Mutations in a minibinder against RecX

The binder covered a mostly helical surface of the regulatory protein RecX from unclassified Candidatus Omnitrophota, where leucines, phenylalanines and alanines lay among basic side chains and short loops.

Target sequence: MSLDAARDEKIKARDTIFRLLKFRLRSEQEIRTKLKTKKFSDETVNSTVQYFKQLQLIDDRQFAKSWIAARLARPLGINRIRFELKTKGIAEDLIKEQLNAIDDTYSELETVLELGKRRFAKYKNIEPMKAKRRTFEYLSRRGFKTETISKAIRQL

Starting binder, 63 residues: MNKYDKLHAKIFVEAFKRAKKRVKELGGEDEEEVLRLVKKAFANYLIGQLGYKEDDPIFKELD

Predicted structure:
């Protein structure tokens, strides 16, 4: 491979990463997977990832922080957020660190009470026990803790 | 905009500021082009994903 071809490959790899960043921060695993799918050489993948890490544009701690904020805004439960971060290749100790850093004013119970009341109200034409079961299933799919959901359902 | 949307935007702006500082520290002949690309990526995200209008004061954070 000539020096001009190697320089061109690096430019294309950098452009690929900038295109991805237009839509959100990315984990290191996501970037490496994308570059491999685009068939860049291992040398180009490694050097490009290190360049973006030096710029702090690839940073798994920042990614996890951003991801958690986005998911709490939806809202989604902590169980689902943890699973998604694992899927993105974030280290387990970093996942624990970032979930523990969630603001003290965050209340999963308050979130689930509000969401559950709205969802339960949609089932006015069915038996209350069935409505509670469907509400429970809905909240469970969004990743809220079972004990939190149970507390909220008992108040319906 | 709920507090987690605001937190998300703040995290994103802080990431931009760190990246801008690192681009300037590394320098090189393509510094201005790299900074332009970083700015563009972060601005697109604020507009497209977080719903900011192009004239919002938050874009002064990217200067």
């Amino acid at each position: 491979m000539s020096l001009d071809a190697a320089r061109d490959e690096k430019i294309k790899a950098r452009d690929t990463i900038f295109r991805l960043l237009k839509f959100r921060l990315r984990s290191e695993q996501e970037i490496r997977t994308k570059l491999k799918t685009k068939k860049f050489s291992d040398e180009t993948v490694n050097s490009t990832v290190q360049y973006f890490k030096q710029l702090q544009l690839i940073d798994d701690r920042q990614f996890a922080k951003s991801w958690i904020a986005a998911r709490l805004a939806r809202p989604l439960g902590i169980n689902r957020i943890r699973f998604e971060l694992k899927t993105k290749g974030i280290a387990e100790d970093l996942i624990k660190e970032q979930l523990n850093a969630i603001d003290d004013t965050y209340s999963e119970l308050e979130t689930v009470l509000e969401l559950g009341k709205r969802r339960f109200a949609k089932y006015k034409n069915i038996e209350p026990m069935k409505a509670k079961r469907r509400t429970f299933e809905y909240l469970s799919r969004r990743g809220f803790k079972t004990e939190t959901i149970s507390k909220a359902i008992r108040q319906l | 905009m709920n507090k987690y949307d605001k937190l998300h935007a703040k995290i994103f702006v802080e990431a931009f500021k760190r990246a801008k500082k690192r681009v300037k520290e590394l320098g090189g002949e393509d510094e201005e082009e790299v900074l332009r690309l970083v700015k563009k990526a972060f601005a697109n995200y604020l507009i497209g994903q977080l719903g900011y209008k192009e004239d919002d004061p938050i874009f002064k954070e990217l200067d």

Every structure and every effect on binding described here was computed, not measured.

The binder's first helix ran from target Ala73 and Ser66 toward target Leu55 and Leu57. Its second helix faced target Phe18 and the stretch from Leu21 to Leu25. Each mutant was made from, and compared with, the best design so far, called the baseline. Mutations always refer to the binder.

(1) Against the target, the p.Tyr45Asp mutant was predicted to perform far worse than the baseline. On the binder's second helix, Tyr45 had rested against target Lys22, Phe23 and Arg24. Aspartate kept only Arg24, adding a hydrogen bond to its backbone. The short side chain probably covered too little of this surface, however suitable its charge looked beside basic residues.

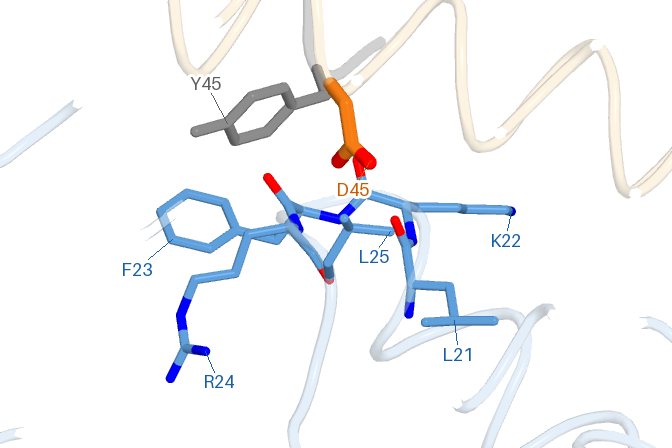
Mutation p.Tyr45Asp beside target Lys22, Phe23 and Arg24, with the old side chain gray, the new one orange and target residues blue. Each close-up shows one of several predicted models, with close polar atoms joined by dashes; the text counts only contacts that most of the models share.

(2) The p.Ala19Met + p.Ala41Thr + p.Gln49Lys mutant was flagged in the prediction as probably far looser than the baseline. Binder Ala19 had touched target Leu57, Ala41 had met target Leu21 and Lys22, and Gln49 had met target Phe23. No reliable arrangement of the complex emerged. Crowding by methionine or repulsion of the added lysine was plausible, but neither was tested alone.

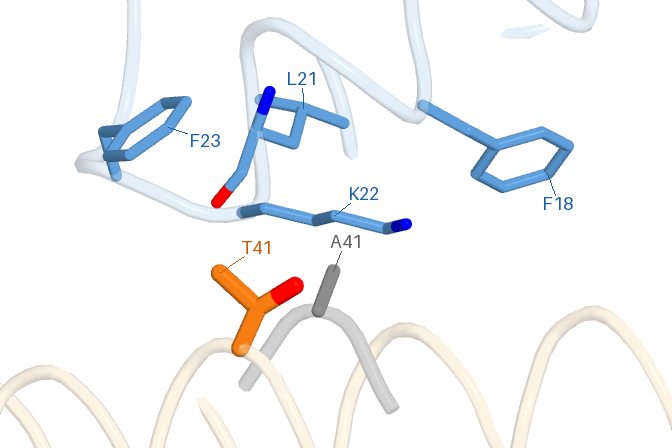
Mutation p.Ala41Thr near target Phe18, Leu21 and Lys22.

(3) Under p.Leu26Ala + p.Ala41Thr + p.Tyr45Arg, the interface was predicted to become far stronger. Binder Arg45 hydrogen-bonded to the backbone of target Leu21 and lay against Arg24 and Leu25. Binder Thr41 kept alanine's partners, while Ala26 nearly let go of target Leu55. Elsewhere, binder His8 settled against target Ser66 and Ala69, although losses included the salt bridge from binder Lys3 to target Asp103. A long hydrogen-bond donor at position 45 may have helped, but the credit belonged to the set, which became the baseline.

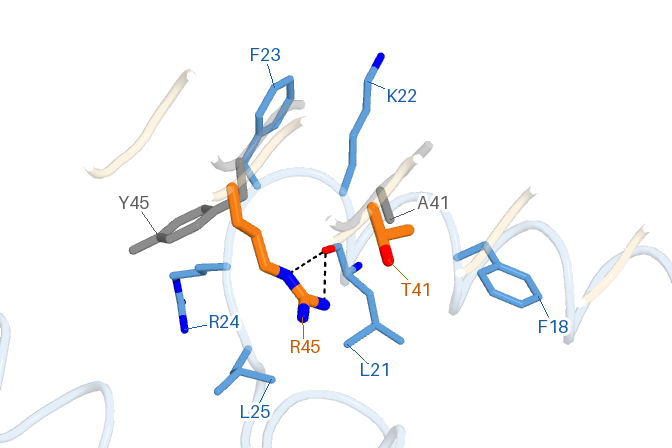
Mutations p.Tyr45Arg + p.Ala41Thr with target Phe18 and Leu21 through Leu25.

(4) The p.Arg22Lys + p.Leu37Lys + p.Thr41Ile mutant was expected to perform on par with the baseline. Binder Lys22 stayed against target Leu55 and Gln56 but lacked arginine's hydrogen bond to the Gln54 backbone. Binder Lys37 added a salt bridge to target Asp15, and Ile41 reached target Phe18 as binder Val38 lost it. Gains and losses may have cancelled, and the baseline stood.

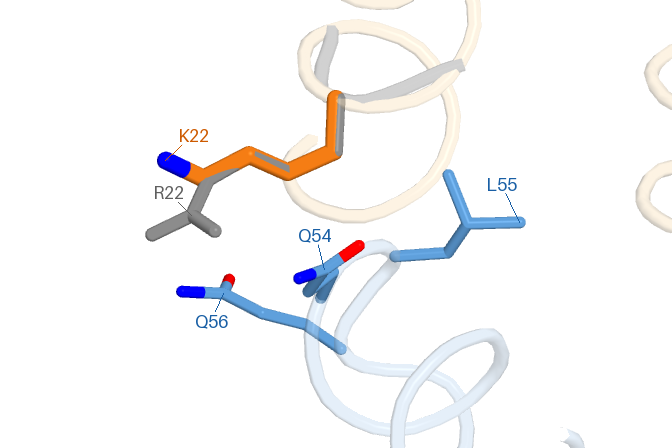
Mutation p.Arg22Lys beside target Gln54, Leu55 and Gln56.

(5) For p.Val38Trp + p.Asn44Gln + p.Arg45Glu, the prediction pointed to much looser binding. Binder Val38 had sat against target Phe18 and Leu57, and Asn44 against target Lys22. The mutant could not be placed with confidence, leaving only inference: tryptophan may have been too bulky, and glutamate could not donate arginine's hydrogen bond to target Leu21.

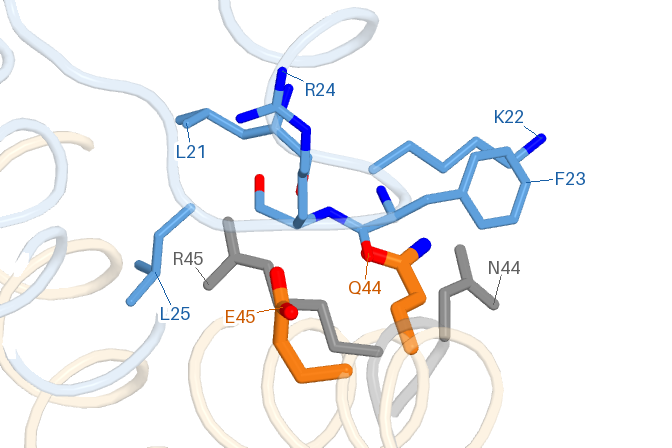
Mutations p.Arg45Glu + p.Asn44Gln, overlaid on the earlier pose, near target Leu21 through Leu25.

(6) Under p.Arg18Glu + p.Leu37Phe + p.Val38Phe, the modelled interface became far weaker. Binder Arg18 had only grazed target Gln56 and Gln62, whereas binder Leu37 and Val38 had both leaned on target Phe18. No dependable pose remained. Another aromatic ring at position 38 suggested limited room there, though the accompanying mutations could also have been responsible.

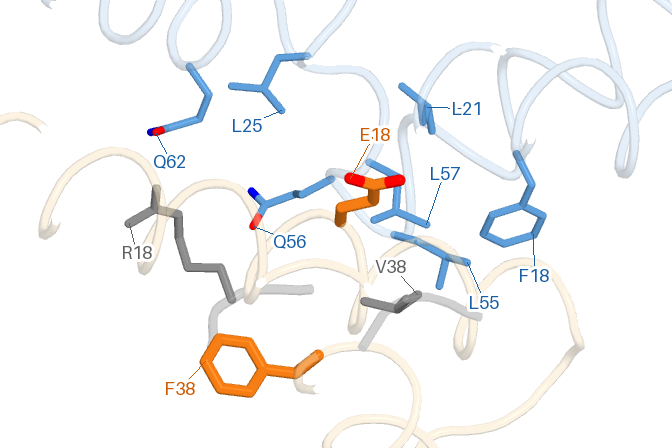
Mutations p.Val38Phe + p.Arg18Glu, overlaid on the earlier pose, with target Phe18, Leu57 and Gln62.

(7) Against the target, p.Arg45Gln was predicted to perform better than the baseline. Glutamine kept the hydrogen bond to the backbone of target Leu21 and the contact with Arg24. Binder Phe42 now met target Leu25 and Leu57, and binder Gln49 bonded to the backbone of target Phe23. A smaller, neutral amide probably preserved the donor without bringing positive charge to a basic patch. The mutation was carried forward.

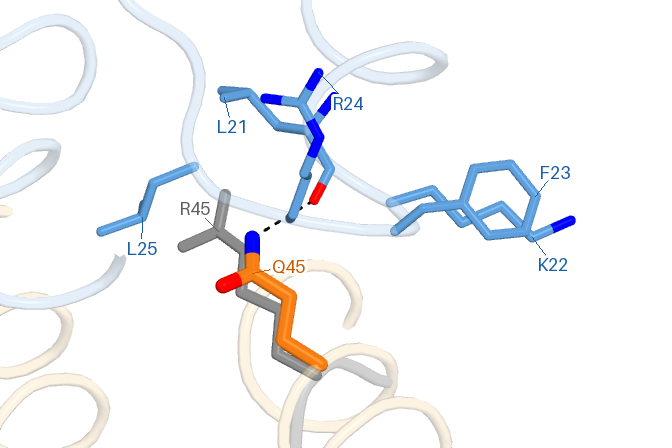
Mutation p.Arg45Gln along target Leu21 through Leu25.

(8) The p.Arg18Lys mutant was flagged as probably indistinguishable from the baseline in predicted binding. On the binder's first helix, Arg18 had by now formed a hydrogen bond to target Gln62, while lysine merely brushed target Leu55, Gln56 and Gln62. That bond apparently contributed little, as is common where water can substitute. Arginine stayed.

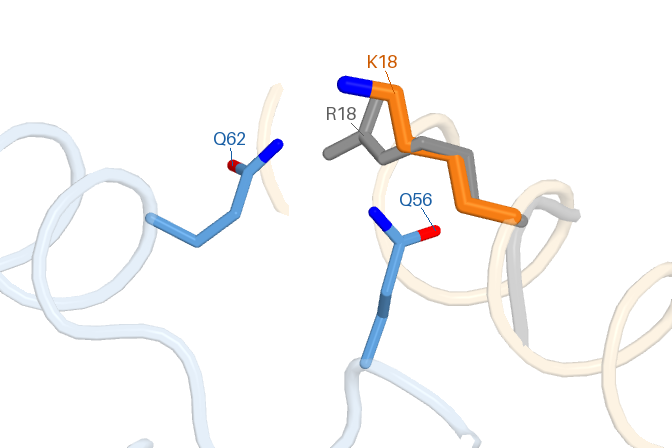
Mutation p.Arg18Lys near target Gln56 and Gln62.

(9) Under p.Thr41Ala, the computed interface became neither stronger nor weaker. Threonine had touched target Leu21, and alanine touched both Leu21 and Lys22. This isolated reversal suggested that threonine's hydroxyl and extra bulk were dispensable here. The baseline was unchanged.

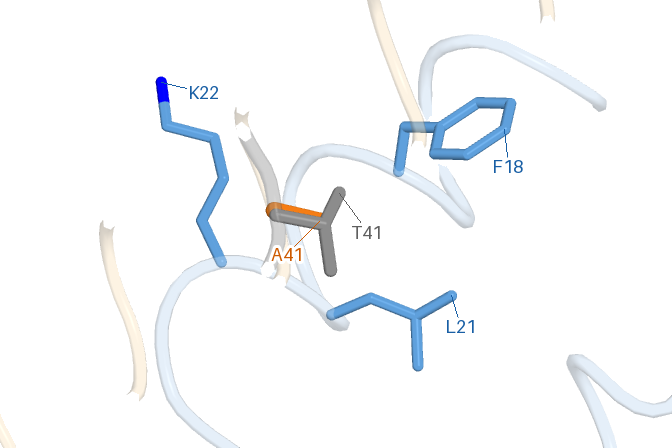
Mutation p.Thr41Ala beside target Phe18, Leu21 and Lys22.

(10) The p.Arg18Lys + p.Lys40Glu + p.Thr41Ala mutant was predicted to match the baseline. Binder Lys40 had lacked a steady partner, but Glu40 formed a salt bridge with target Lys22, and binder Glu29 paired with target Arg7. Binder Lys18 again sat loosely, and Ala41 held target Leu21. Surface salt bridges often barely repay the cost of shedding water, which may have applied here. The set was not adopted.

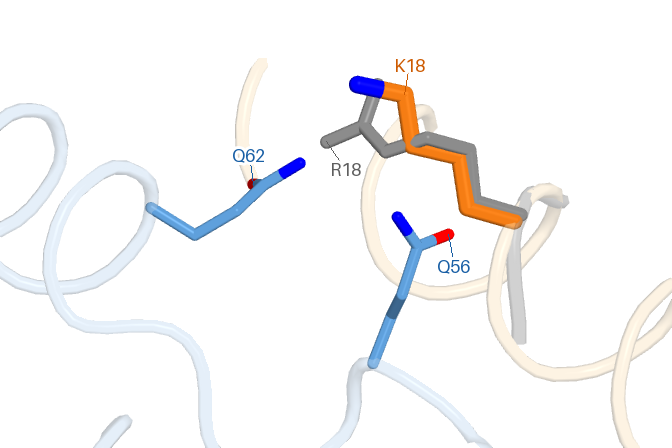
Mutation p.Arg18Lys with target Gln56 and Gln62.

(11) With p.Asn2Tyr + p.Ile11Thr + p.Gln49Ile, binding was forecast to be far looser. Binder Tyr2 lost asparagine's contact with target Ala73, and Thr11 lost isoleucine's hold on target Lys65 and Ser66. Binder Ile49 met target Arg24 and Leu25 but had no side-chain donor for the Phe23 backbone. The binder shifted, and its Lys3, Tyr4 and His8 all lost interactions, suggesting that the first helix had been unseated.

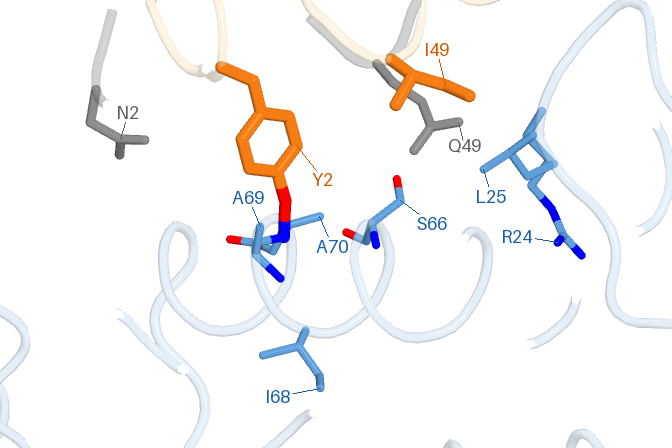
Mutations p.Gln49Ile + p.Asn2Tyr near target Arg24, Leu25 and Ala69, with the old binder overlaid on the new pose.

(12) Under p.Arg18Leu, the interface was expected to keep about the same strength. Leucine gave up the hydrogen bond to target Gln62 and scarcely reached the surface, while binder Arg22 gained a bond to target Gln56. Position 18 again seemed peripheral, and the baseline stood.

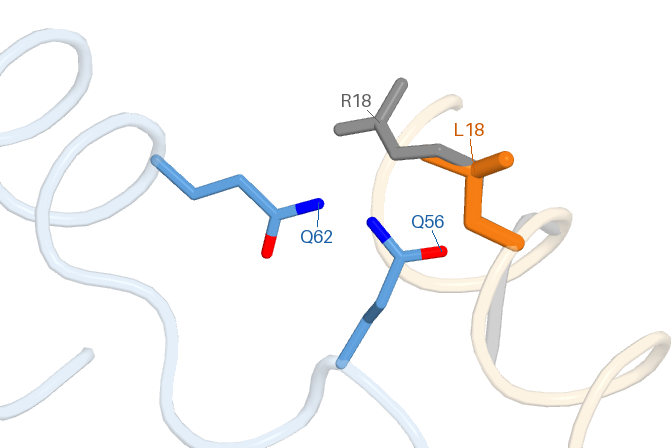
Mutation p.Arg18Leu beside target Gln56 and Gln62.

(13) Against the target, p.His8Tyr + p.Gln45Met + p.Gln49Val was predicted to perform far worse than the baseline. Binder His8 had hydrogen-bonded to target Ser66 and nestled against Ala69 and Ala70, while both glutamines had bonded to the target backbone. No trustworthy pose was found. Methionine and valine could not supply those side-chain bonds, and tyrosine may have overfilled histidine's place.

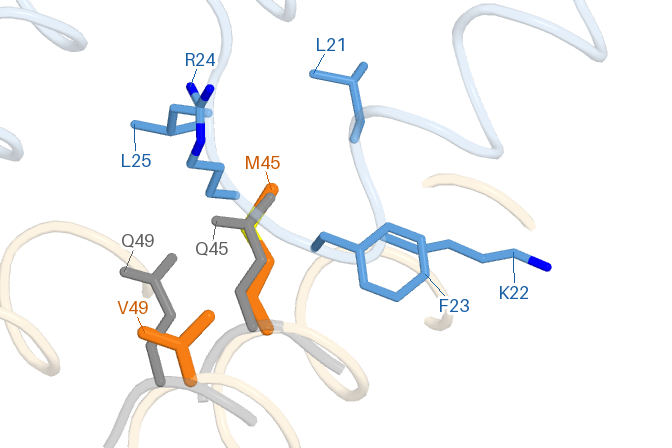
Mutations p.Gln45Met + p.Gln49Val along target Leu21 through Leu25.

(14) The p.Phe12Leu + p.Arg18Lys + p.Thr41Ala mutant was flagged in the prediction as probably tighter than the baseline. Binder Leu12 kept phenylalanine's contact with target Leu25, Ala41 stayed on target Leu21, and Lys18 gave up the bond to target Gln62. Binder Gln45 gained hydrogen bonds to the backbone of target Lys22 and Leu25, though binder His8 lost its bond to target Ser66. Since the mutations at 18 and 41 had each been neutral, the smaller residue at 12 plausibly allowed closer seating, but it was never tested alone. All three were carried forward.

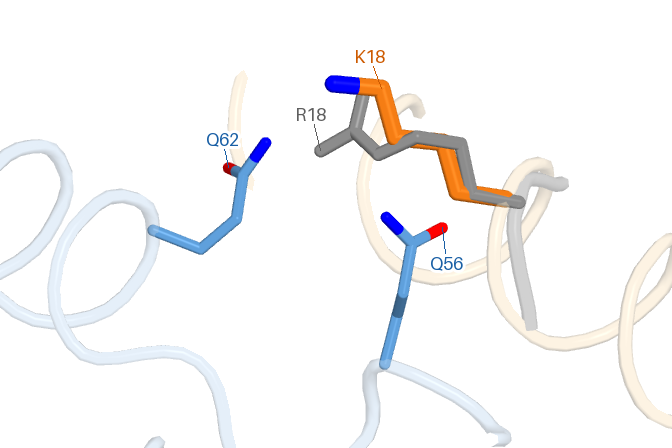
Mutation p.Arg18Lys next to target Gln56 and Gln62.

(15) Under p.His8Tyr + p.Ala41Ile + p.Gln45Met, the predicted interface became much weaker. No convincing placement survived. Methionine removed the amide that had bonded to the backbone of target Leu21 and Leu25, and tyrosine enlarged a residue lying against target Ser66, Ala69 and Ala70. Isoleucine at binder position 41, facing target Leu21, had been tolerated in mutant 4, so suspicion fell on the pair shared with mutant 13.

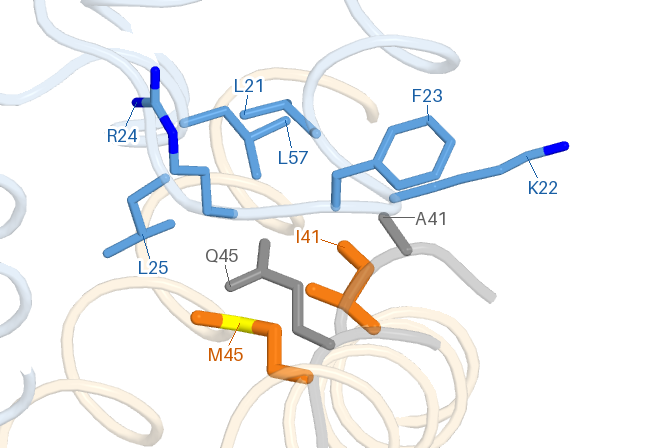
Mutations p.Gln45Met + p.Ala41Ile, overlaid on the earlier pose, with target Leu21 through Leu25 and Leu57.

(16) The p.Tyr4Phe + p.Arg22Lys + p.Ala41Leu mutant was expected to perform far below the baseline. Binder Tyr4 had lain against target Leu72, Ala73 and Tyr106, Arg22 had bonded to target Gln54, and Ala41 had touched target Leu21. Without a reliable new pose, the contacts did not explain the drop. Tyrosine's lost hydroxyl and leucine's shape were both candidates.

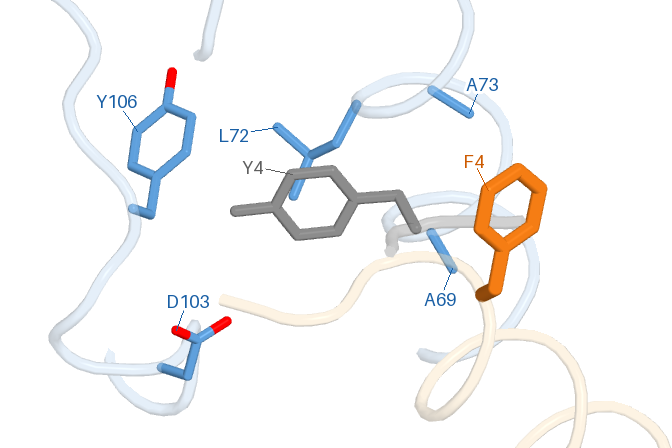
Mutation p.Tyr4Phe, overlaid on the earlier pose, near target Leu72, Ala73 and Tyr106.

(17) For p.Asn2Ser + p.Arg22Lys + p.Leu37Tyr, computed binding was probably indistinguishable from the baseline. Binder Ser2 and Lys22 lacked the earlier hydrogen bonds to the backbone of target Ala73 and Gln54, respectively, while binder Tyr37 took over leucine's contact with target Phe18. Those bonds appeared expendable in this combination, which was not adopted.

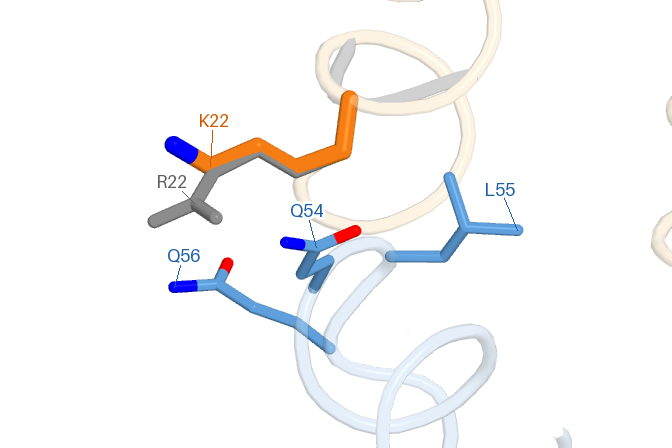
Mutation p.Arg22Lys with target Gln54, Leu55 and Gln56.

The best design overall was mutant 14, predicted to bind far better than the start. It carried p.Phe12Leu + p.Arg18Lys + p.Leu26Ala + p.Tyr45Gln, with position 41 back at alanine.

Final sequence: MNKYDKLHAKILVEAFKKAKKRVKEAGGEDEEEVLRLVKKAFANQLIGQLGYKEDDPIFKELD

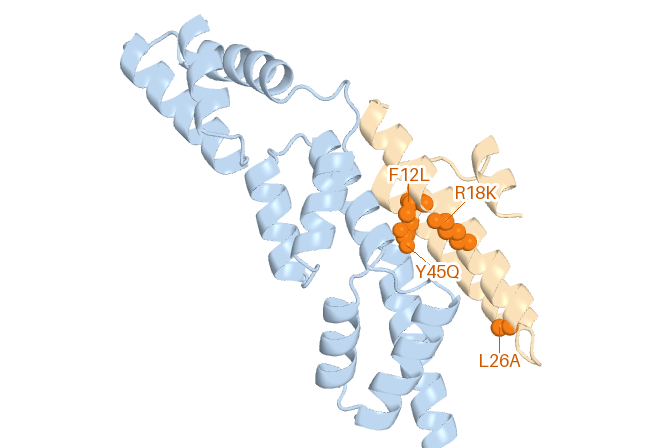
The whole final complex, with the target pale blue, the binder pale orange and side chains that differ from the start as orange spheres.

The predictions favored a binder that offered neutral hydrogen-bonding groups to the target backbone from Leu21 to Leu25. Glutamine at binder position 45 had the clearest support, with Gln49 bonding alongside it. Nonpolar contacts lay nearby: binder Leu12 and Phe42 on target Leu25, Ala19 and Val38 on target Leu57, and alanine or threonine at 41 on target Leu21. Binder Tyr4, His8 and Ile11 covered the target helix from Lys65 to Ala73, and every combination that altered one of them fared much worse.

Binder position 18 accepted arginine, lysine or leucine, positions 22, 37 and 40 tolerated some changes, and extra salt bridges brought no predicted gain. The predictions argued directly against aspartate at 45. On evidence from combined mutations only, they also discouraged glutamate or methionine at 45, aromatic rings at 38 and replacement of the amide at 49.